Student: A tyrosine sits on one strand of this site, among methionine, leucine and isoleucine side chains. The target is a bacterial DUF1934 family protein, and the binder is a 79-residue minibinder.

Target sequence: MENNVNIQTKQVVKQHGNKEKFSHSTQGSWQKRNAEFIRYNEQIDEAQVQVTVKIEDSGVKIIRKGDIKMNLHFVEGEDTITLYEITGGRIPLTVRTHSIIQFVTADGGKLKVHYDLIQDEEKMGTYQYEIIYKEIAK

Starting binder: MKIKKYYLDAGVRADNLAKMVLRYLKKQGKEPYLEEDEKYYVILVELKGEEYAYVFDKSKPGFIMVMTLEDYKEWRKKQ

Predicted starting complex, target first:
């Protein structure tokens, strides 16, 4: 069953003692099957990007497609590898997931993911991704 | 002019992105050269016989632009 939802995203970034916050509101879809799927579009600069957030008991994936392609895979308490494709090759990045917290209600939910991005043994920063989704009544 | 755009994550600062690319290219046995000015970090490198520029705009965290050196020189004149 797929439902239209209001979506609010927040990202908190901590690098070299600096803290930045980003937030965005949009509409998208929420689907529950074997896993939860939240889908929305975002504009990053001039790029149009389709985002899928896949939530399952084993972990969370954030899949970006369109003008920009970038996938992140989160498994609580574990490291995962993503291959960042760019001219000149594919750069291995480690996603170190500290915590995944989700609350689900009858008409929506909230997901928070706290993680590091690491290249080889060098930490690039610490990040918190949050998505709040709520069914649009009717 | 052909500019390829890449995005990693919203808050990754230009210096961290440049370090990421520089470290990777060096590990692959390439000879990248890093330049910096007020607005950009730029990595110049030869890949498979052609010279490229990776451009990291300090005002646009998370983004990387890649173009040939010839395209970079033309693009730079417009900046």
């Amino acid at each position: 069953m797929e439902n239209n939802v209001n979506i609010q995203t927040k990202q908190v970034v901590k690098q070299h003692g600096n803290k930045e916050k980003f937030s965005h509101s949009t509409q998208g879809s929420w689907q529950k099957r074997n896993a939860e799927f939240i889908r929305y579009n975002e504009q990053i600069d001039e790029a149009q990007v389709q985002v899928t957030v896949k939530i399952e008991d084993s972990g969370v994936k954030i899949i970006r497609k369109g003008d920009i392609k970038m996938n992140l895979h989160f498994v609580e308490g574990e490291d995962t590898i993503t291959l960042y494709e760019i001219t000149g090759g594919r750069i291995p990045l480690t996603v170190r997931t500290h915590s995944i917290i989700q609350f689900v209600t009858a008409d929506g939910g909230k997901l928070k993911v706290h993680y590091d991005l690491i290249q080889d043994e060098e930490k690039m920063g610490t990040y918190q991704y949050e998505i709040i989704y709520k069914e649009i009544a009717k | 002019m052909k500019i390829k755009k890449y995005y990693l994550d919203a808050g990754v600062r230009a210096d961290n992105l440049a370090k990421m690319v520089l470290r990777y290219l060096k590990k692959q046995g390439k000879e990248p050269y890093l330049e910096e000015d007020e607005k950009y970090y730029v990595i110049l490198v030869e890949l498979k016989g052609e010279e490229y520029a990776y451009v990291f705009d300090k005002s646009k965290p998370g983004f990387i632009m890649v173009m040939t050196l010839e395209d970079y020189k033309e693009w730079r004149k417009k900046q």

Tutor: That is the target's Tyr84, which meets the binder's Tyr7, Leu8 and Met20. All structures and binding outcomes here are predicted by a model, not measured. Substitutions are always in the binder, and I label the target's residues as such.

Student: What happens with glutamate in place of Arg13?

Tutor: Predicted affinity is about the same, so the starting design remains the running best. This loop arginine lies against target Gln15 and forms a salt bridge with target Glu20. Glutamate brings two negative charges together instead, with no evident cost, which suggests the bridge contributes little.

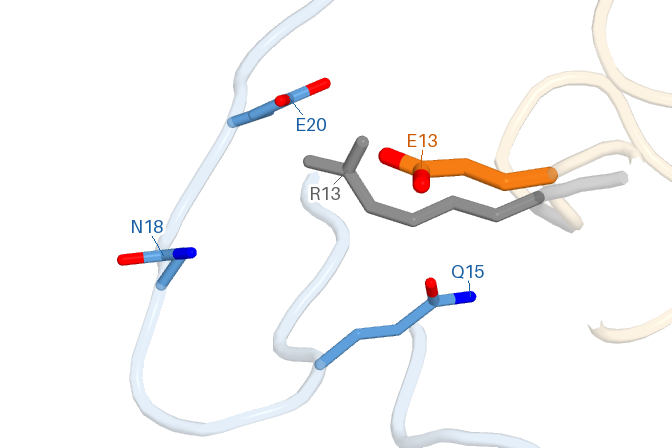
Glutamate (orange) in place of Arg13 (gray), with target Gln15, Asn18 and Glu20 in blue. Dashes in these pictures mark polar contacts in a single prediction; the text counts only contacts that most of the models share.

Student: And aspartate in place of Met20?

Tutor: That variant is a far poorer predicted binder. From the first helix, methionine reaches target Tyr84, Ile91, Leu93, Gln119 and Met124. Aspartate keeps only Gln119 and Met124 of that group. A short, charged side chain probably leaves this greasy pocket unfilled and is costly to shield from water.

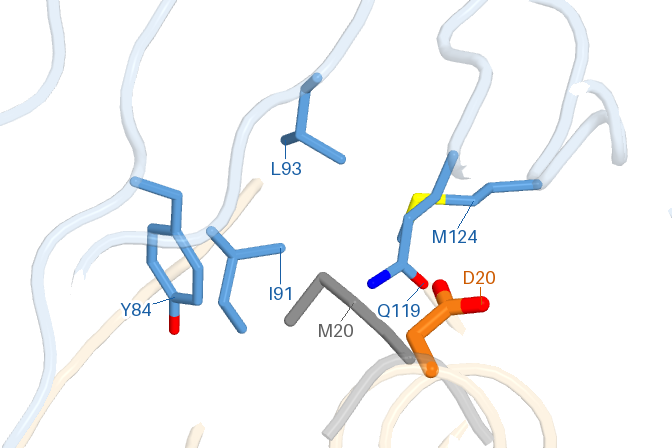
Aspartate in place of Met20, with target Tyr84, Ile91, Leu93, Gln119 and Met124.

Student: What about glutamine in place of Met20, with arginine in place of Lys27?

Tutor: Computed binding goes down sharply. Glutamine is close to methionine in size, yet touches only target Gln119, while the arginine preserves the salt bridge to target Asp120. The polar amide is the likelier culprit, though the substitutions are not separated.

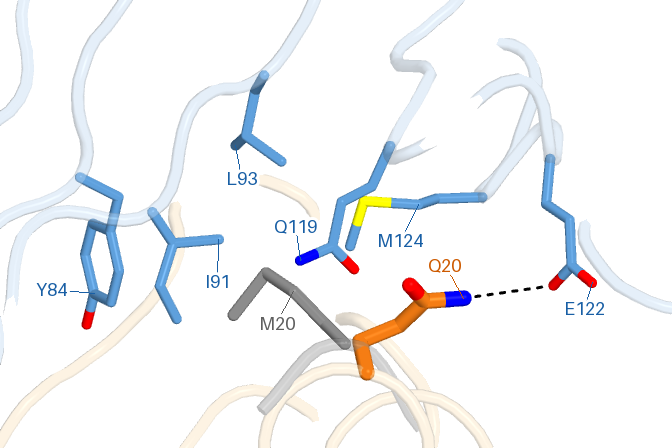
Glutamine in place of Met20, with target Tyr84, Ile91, Leu93 and Gln119.

Student: How does isoleucine in place of Tyr6 fare?

Tutor: It underperforms in silico. On the first strand, tyrosine lies along target Glu85, Ile86 and Thr87, hydrogen bonding to the threonine. Isoleucine touches target Tyr84 and Ile86 but cannot make those bonds, and the binder's Tyr7 loses its backbone hydrogen bond to target Tyr84. Hydrophobic contact alone seems insufficient here.

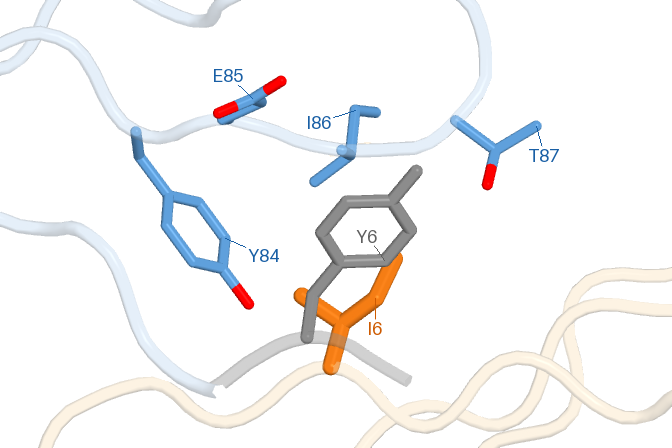
Isoleucine in place of Tyr6, with target Tyr84, Glu85, Ile86 and Thr87.

Student: Suppose we have glutamine in place of Asp9, proline in place of Ala10, glutamate in place of Arg13 and phenylalanine in place of Tyr24.

Tutor: Predicted affinity is higher, and all four pass into the running best. In the loop, Gln9 retains the hydrogen bond to target Tyr115 and adds contact with target Leu117, Pro10 meets target Gln11, and the backbone of Glu13 bonds to target Gln15. On the helix, Phe24 gives up a hydrogen bond to the backbone of target Arg90 but covers the target from Gly88 to Ile91. No single substitution can claim the gain.

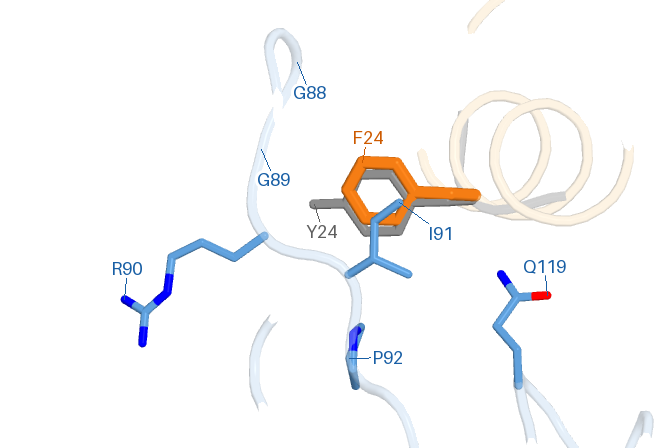
Phenylalanine in place of Tyr24, with target Gly88, Gly89, Arg90, Ile91 and Pro92.

Student: What of phenylalanine in place of Asn16, threonine in place of Met20, arginine in place of Lys27 and leucine in place of Tyr54?

Tutor: This is expected to be a weaker binder. Thr20 falls short of target Tyr84, Ile91 and Leu93. Phe16 trades hydrogen bonds to target Gln15 and Met124 for packing, and Leu54, on the fourth strand, only grazes target Thr87, whose backbone the tyrosine binds. Arg27 keeps the salt bridge. Any of the losses could matter.

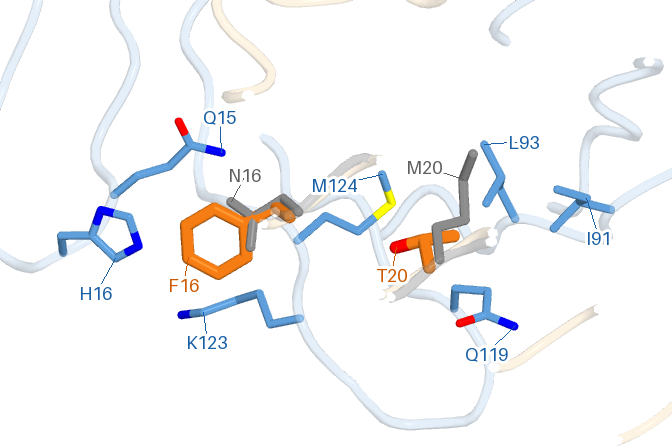
Threonine in place of Met20 and phenylalanine in place of Asn16, with target Gln15, His16, Gln119 and Met124.

Student: And aspartate in place of Gln9, serine in place of Asp15, threonine in place of Asn16 and histidine in place of Tyr54?

Tutor: Computed binding holds level, and the running best stands. Asp9 leaves target Tyr115 and Leu117 for a salt bridge with target Arg64 and a hydrogen bond to target Gln11. Ser15 largely releases target His16, while Thr16 and His54 preserve hydrogen bonds to target Gln15 and Thr87, respectively. Gains and losses may cancel.

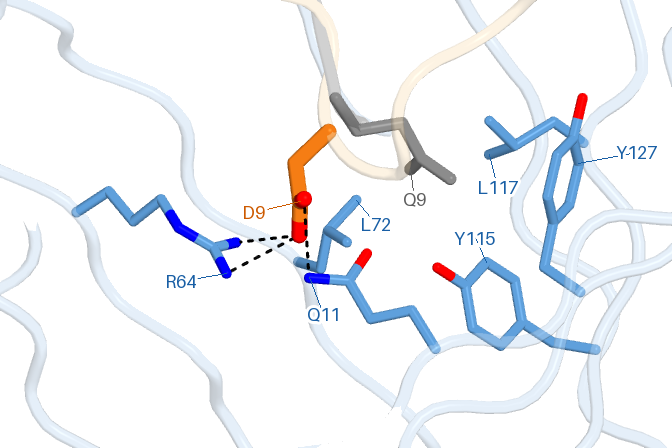
Aspartate in place of Gln9, with target Gln11, Arg64, Tyr115 and Leu117.

Student: What comes of arginine in place of Lys5 and glutamine in place of Leu8?

Tutor: Predicted affinity is lower. Arg5 still pairs with target Glu46, and Gln8 still touches target Met70 and Tyr84, so the contacts do not explain it. One possibility is that an amide is poorly suited to those hydrophobic neighbours.

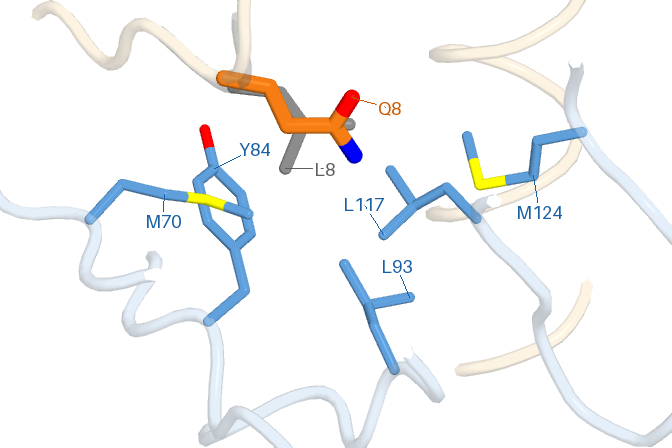
Glutamine in place of Leu8, with target Met70, Tyr84 and Leu93.

Student: Consider isoleucine in place of Tyr6, isoleucine in place of Met20, arginine in place of Phe24 and isoleucine in place of Val66.

Tutor: The variant underperforms badly in silico. Its position on the target is too uncertain for new contacts to be read. The replaced residues all touch the target's stretch from Tyr84 to Leu93, so several supports may fail together.

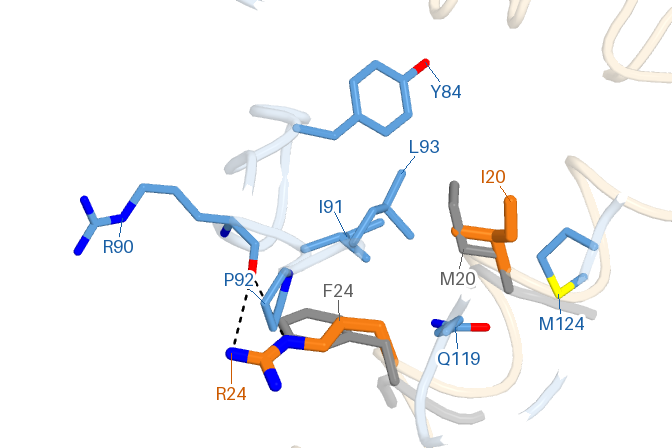
Isoleucine in place of Met20 and arginine in place of Phe24, with target Tyr84, Arg90, Ile91 and Leu93.

Student: What does phenylalanine in place of Leu25 do?

Tutor: It leaves predicted affinity essentially unchanged and is not kept. This helix leucine has no consistent target partner. The ring reaches target Gly88, but the binder's Gln28 loses its hydrogen bond to that glycine, perhaps offsetting the new contact.

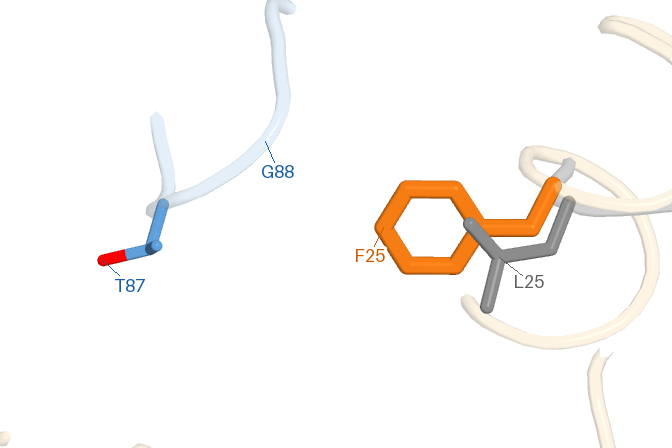
Phenylalanine in place of Leu25, with target Thr87 and Gly88.

Student: How about arginine in place of Tyr6, phenylalanine in place of Tyr7, alanine in place of Glu13 and tyrosine in place of Met20?

Tutor: A much weaker binder is expected. No reliable bound arrangement emerges, so contacts cannot identify the cause. A rigid tyrosine may not fit where flexible methionine does, and arginine may poorly replace the ring lying against target Ile86 and Thr87.

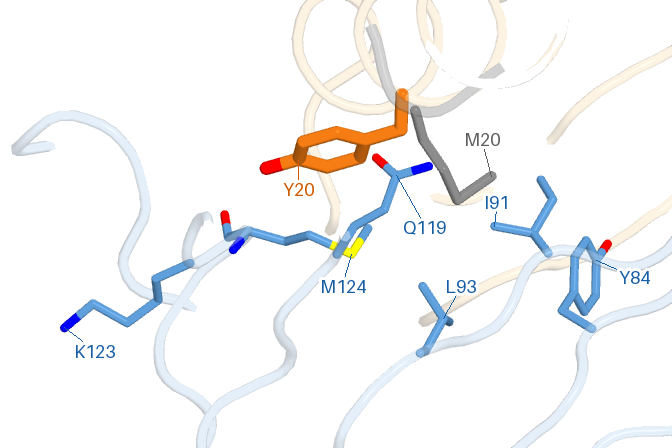
Tyrosine in place of Met20, with target Tyr84, Ile91, Leu93 and Met124.

Student: And serine in place of Asp15, with lysine in place of Glu46?

Tutor: This pair outperforms in silico, and both join the running best. The contacts offer no clear reason. On the helix, Ser15 loses aspartate's hydrogen bond to target His16, and position 46, on the binder's third strand, has no lasting target contact either way. The binder becomes more positive, which might suit the acidic residues around the site.

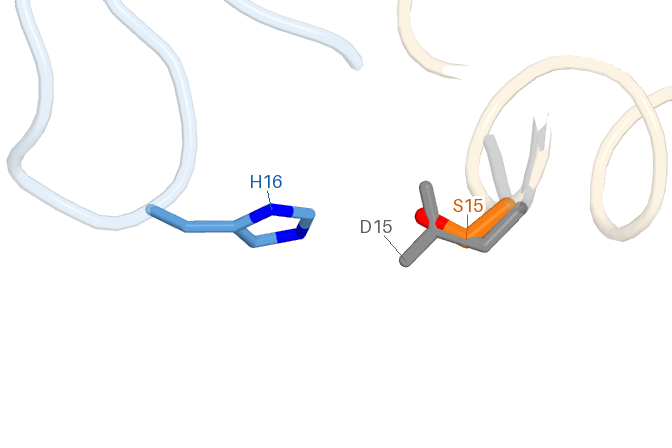
Serine in place of Asp15, with target His16.

Student: What happens with phenylalanine in place of Leu8?

Tutor: It is a better predicted binder and becomes the running best. Leucine touches target Met70 and Tyr84; phenylalanine keeps both and extends to target Leu93, Leu117 and Met124. Since this substitution stands alone, it earns the credit. The ring probably fills more of the hydrophobic patch it shares with the binder's Met20.

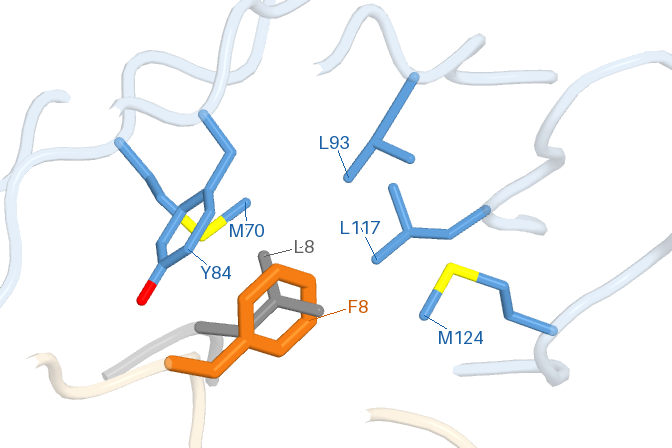
Phenylalanine in place of Leu8, with target Met70, Tyr84, Leu93, Leu117 and Met124.

Student: Take arginine in place of Gln9, glutamine in place of Glu13, leucine in place of Phe24 and leucine in place of Ile64.

Tutor: Predicted affinity is much lower. Leu24 gains target Ile86 but loses target Gly88, Arg90 and Pro92. The other new residues keep their main partners, yet the binder's loop lets go elsewhere: Phe8 of target Met124, Gly11 of target Gln15 and Val12 of target Tyr127. The missing ring, the disturbed loop or both may be responsible.

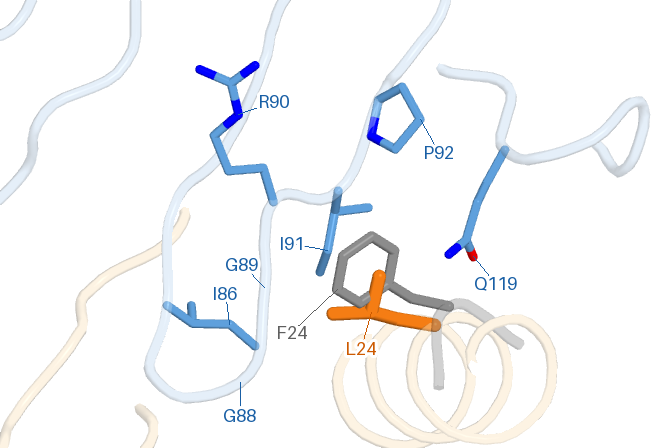
Leucine in place of Phe24, with target Ile86, Gly88, Gly89, Arg90, Ile91 and Pro92.

Student: What about lysine in place of Arg23?

Tutor: The two perform alike in silico, so arginine stays. Both reach from the helix to pack against and hydrogen bond with target Gln119. Lysine also forms a salt bridge with target Glu122, as does the binder's Lys19. Such pairs may add little where water competes for the charges.

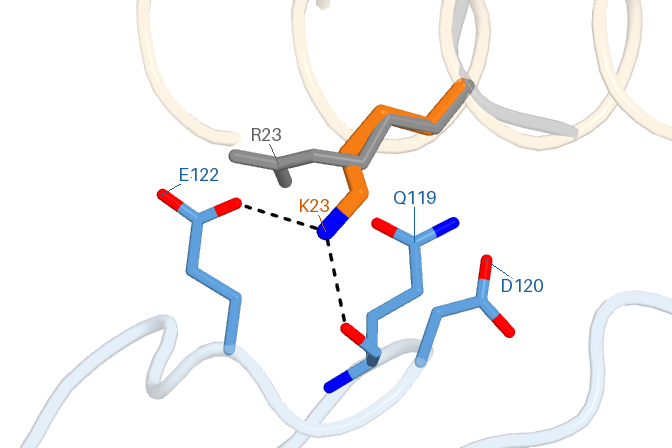
Lysine in place of Arg23, with target Gln119, Asp120 and Glu122.

Student: And tryptophan in place of Phe8, with glutamine in place of Glu13?

Tutor: Computed binding goes down. Tryptophan keeps target Met70, Tyr84 and Leu93 but loses target Leu117 and Met124, so it may be too bulky to settle in. However, Gln13 also trades target Gln15 and His16 for a hydrogen bond to target Glu20, so the blame is uncertain.

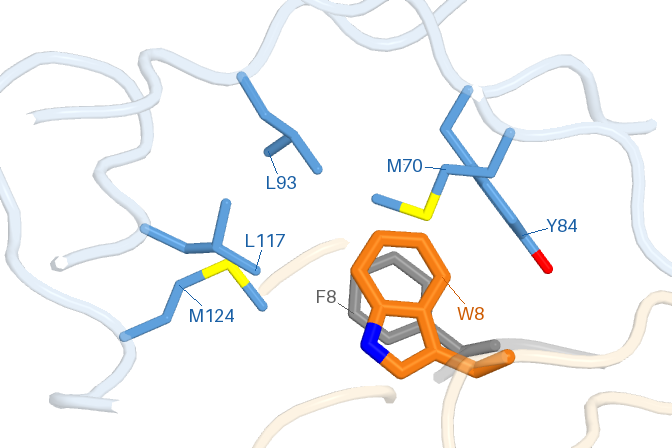
Tryptophan in place of Phe8, with target Met70, Tyr84, Leu93, Leu117 and Met124.

Student: What follows from phenylalanine in place of Tyr6, tyrosine in place of Arg23, asparagine in place of Leu47 and threonine in place of Tyr54?

Tutor: The result is a far poorer predicted binder. Phe6 still rests on target Ile86 and Thr87 but lacks the hydroxyl for hydrogen bonding. Neither Asn47 nor Thr54 holds the target, while Tyr23 bonds to target Asp120. A loosened grip around target Thr87 is a plausible cause, though nothing is isolated.

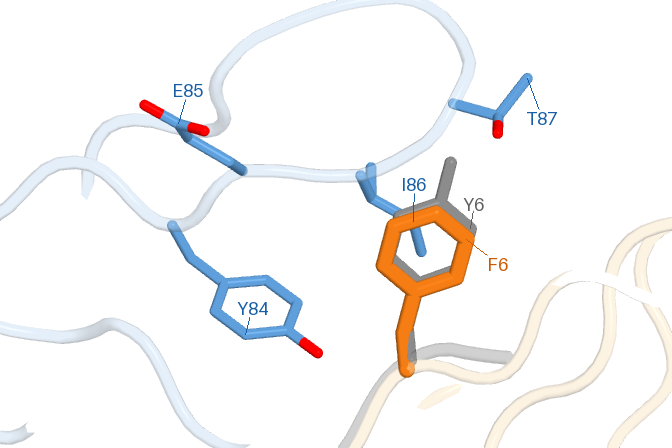
Phenylalanine in place of Tyr6, with target Tyr84, Glu85, Ile86 and Thr87.

Student: How does asparagine in place of Ser15 compare?

Tutor: Computed binding hardly moves, and serine remains. Asparagine hydrogen bonds to target His16, which serine only brushes. Aspartate makes such a bond too, and it appears dispensable in both cases.

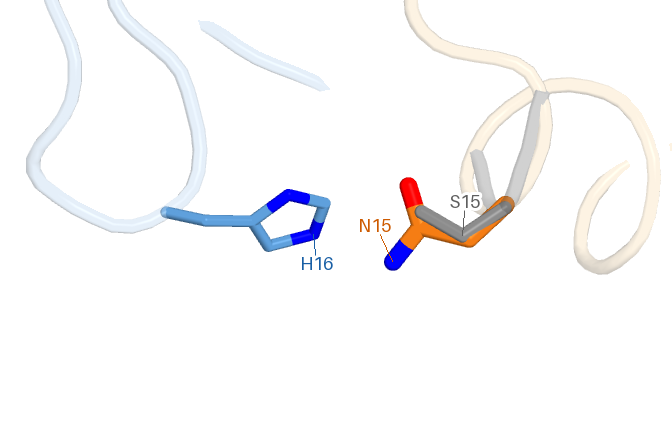
Asparagine in place of Ser15, with target His16.

Student: What of glycine in place of Lys4, valine in place of Tyr6, methionine in place of Tyr7 and histidine in place of Tyr54?

Tutor: This variant is expected to be a far weaker binder. Val6 touches target Tyr84 instead of Ile86 and Thr87. Met7 gains a backbone hydrogen bond with target Asp67 but loses the bonds to target Tyr84 and Glu46. His54 keeps its bond to target Thr87, and Gly4 has no stable partner. The first strand probably sits less well, with flexible glycine perhaps contributing.

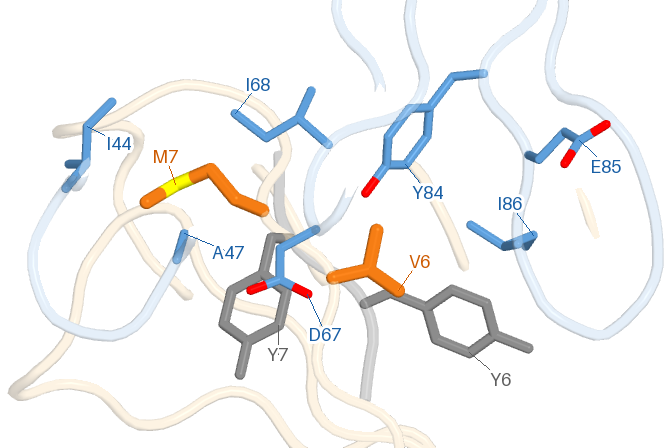
Methionine in place of Tyr7 and valine in place of Tyr6, with target Ile44, Asp67, Ile68, Tyr84 and Ile86.

Student: Which design is best overall?

Tutor: The one carrying Phe8, Gln9, Pro10, Glu13, Ser15, Phe24 and Lys46. Its predicted affinity is far higher than the starting design's, and its interface is modelled with confidence.

Final binder: MKIKKYYFQPGVEASNLAKMVLRFLKKQGKEPYLEEDEKYYVILVKLKGEEYAYVFDKSKPGFIMVMTLEDYKEWRKKQ

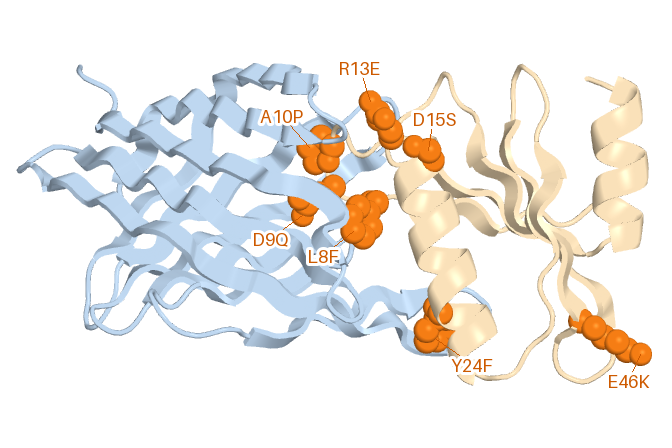
The final complex, with the target pale blue, the binder pale orange and side chains that differ from the start as orange spheres.

Student: So what does this target want from a binder?

Tutor: The predictions favor hydrophobic side chains of fitting shape around target Tyr84, Leu93 and Met124: phenylalanine at binder position 8 and methionine at 20. They also favor tyrosine at 6, which both packs and hydrogen bonds at target Thr87. Single substitutions support each of these choices. Evidence from combined substitutions, which is less direct, points to phenylalanine at 24, tyrosine at 7 and a hydrogen-bonding ring at 54.

They argue against polar residues at 8 or 20 and against removing Tyr6. Extra bulk is no guarantee either, since variants with tryptophan at 8 or tyrosine at 20 underperform in silico. Binder positions 13, 15 and 23 are more forgiving, and an extra salt bridge or hydrogen bond there does little for predicted affinity.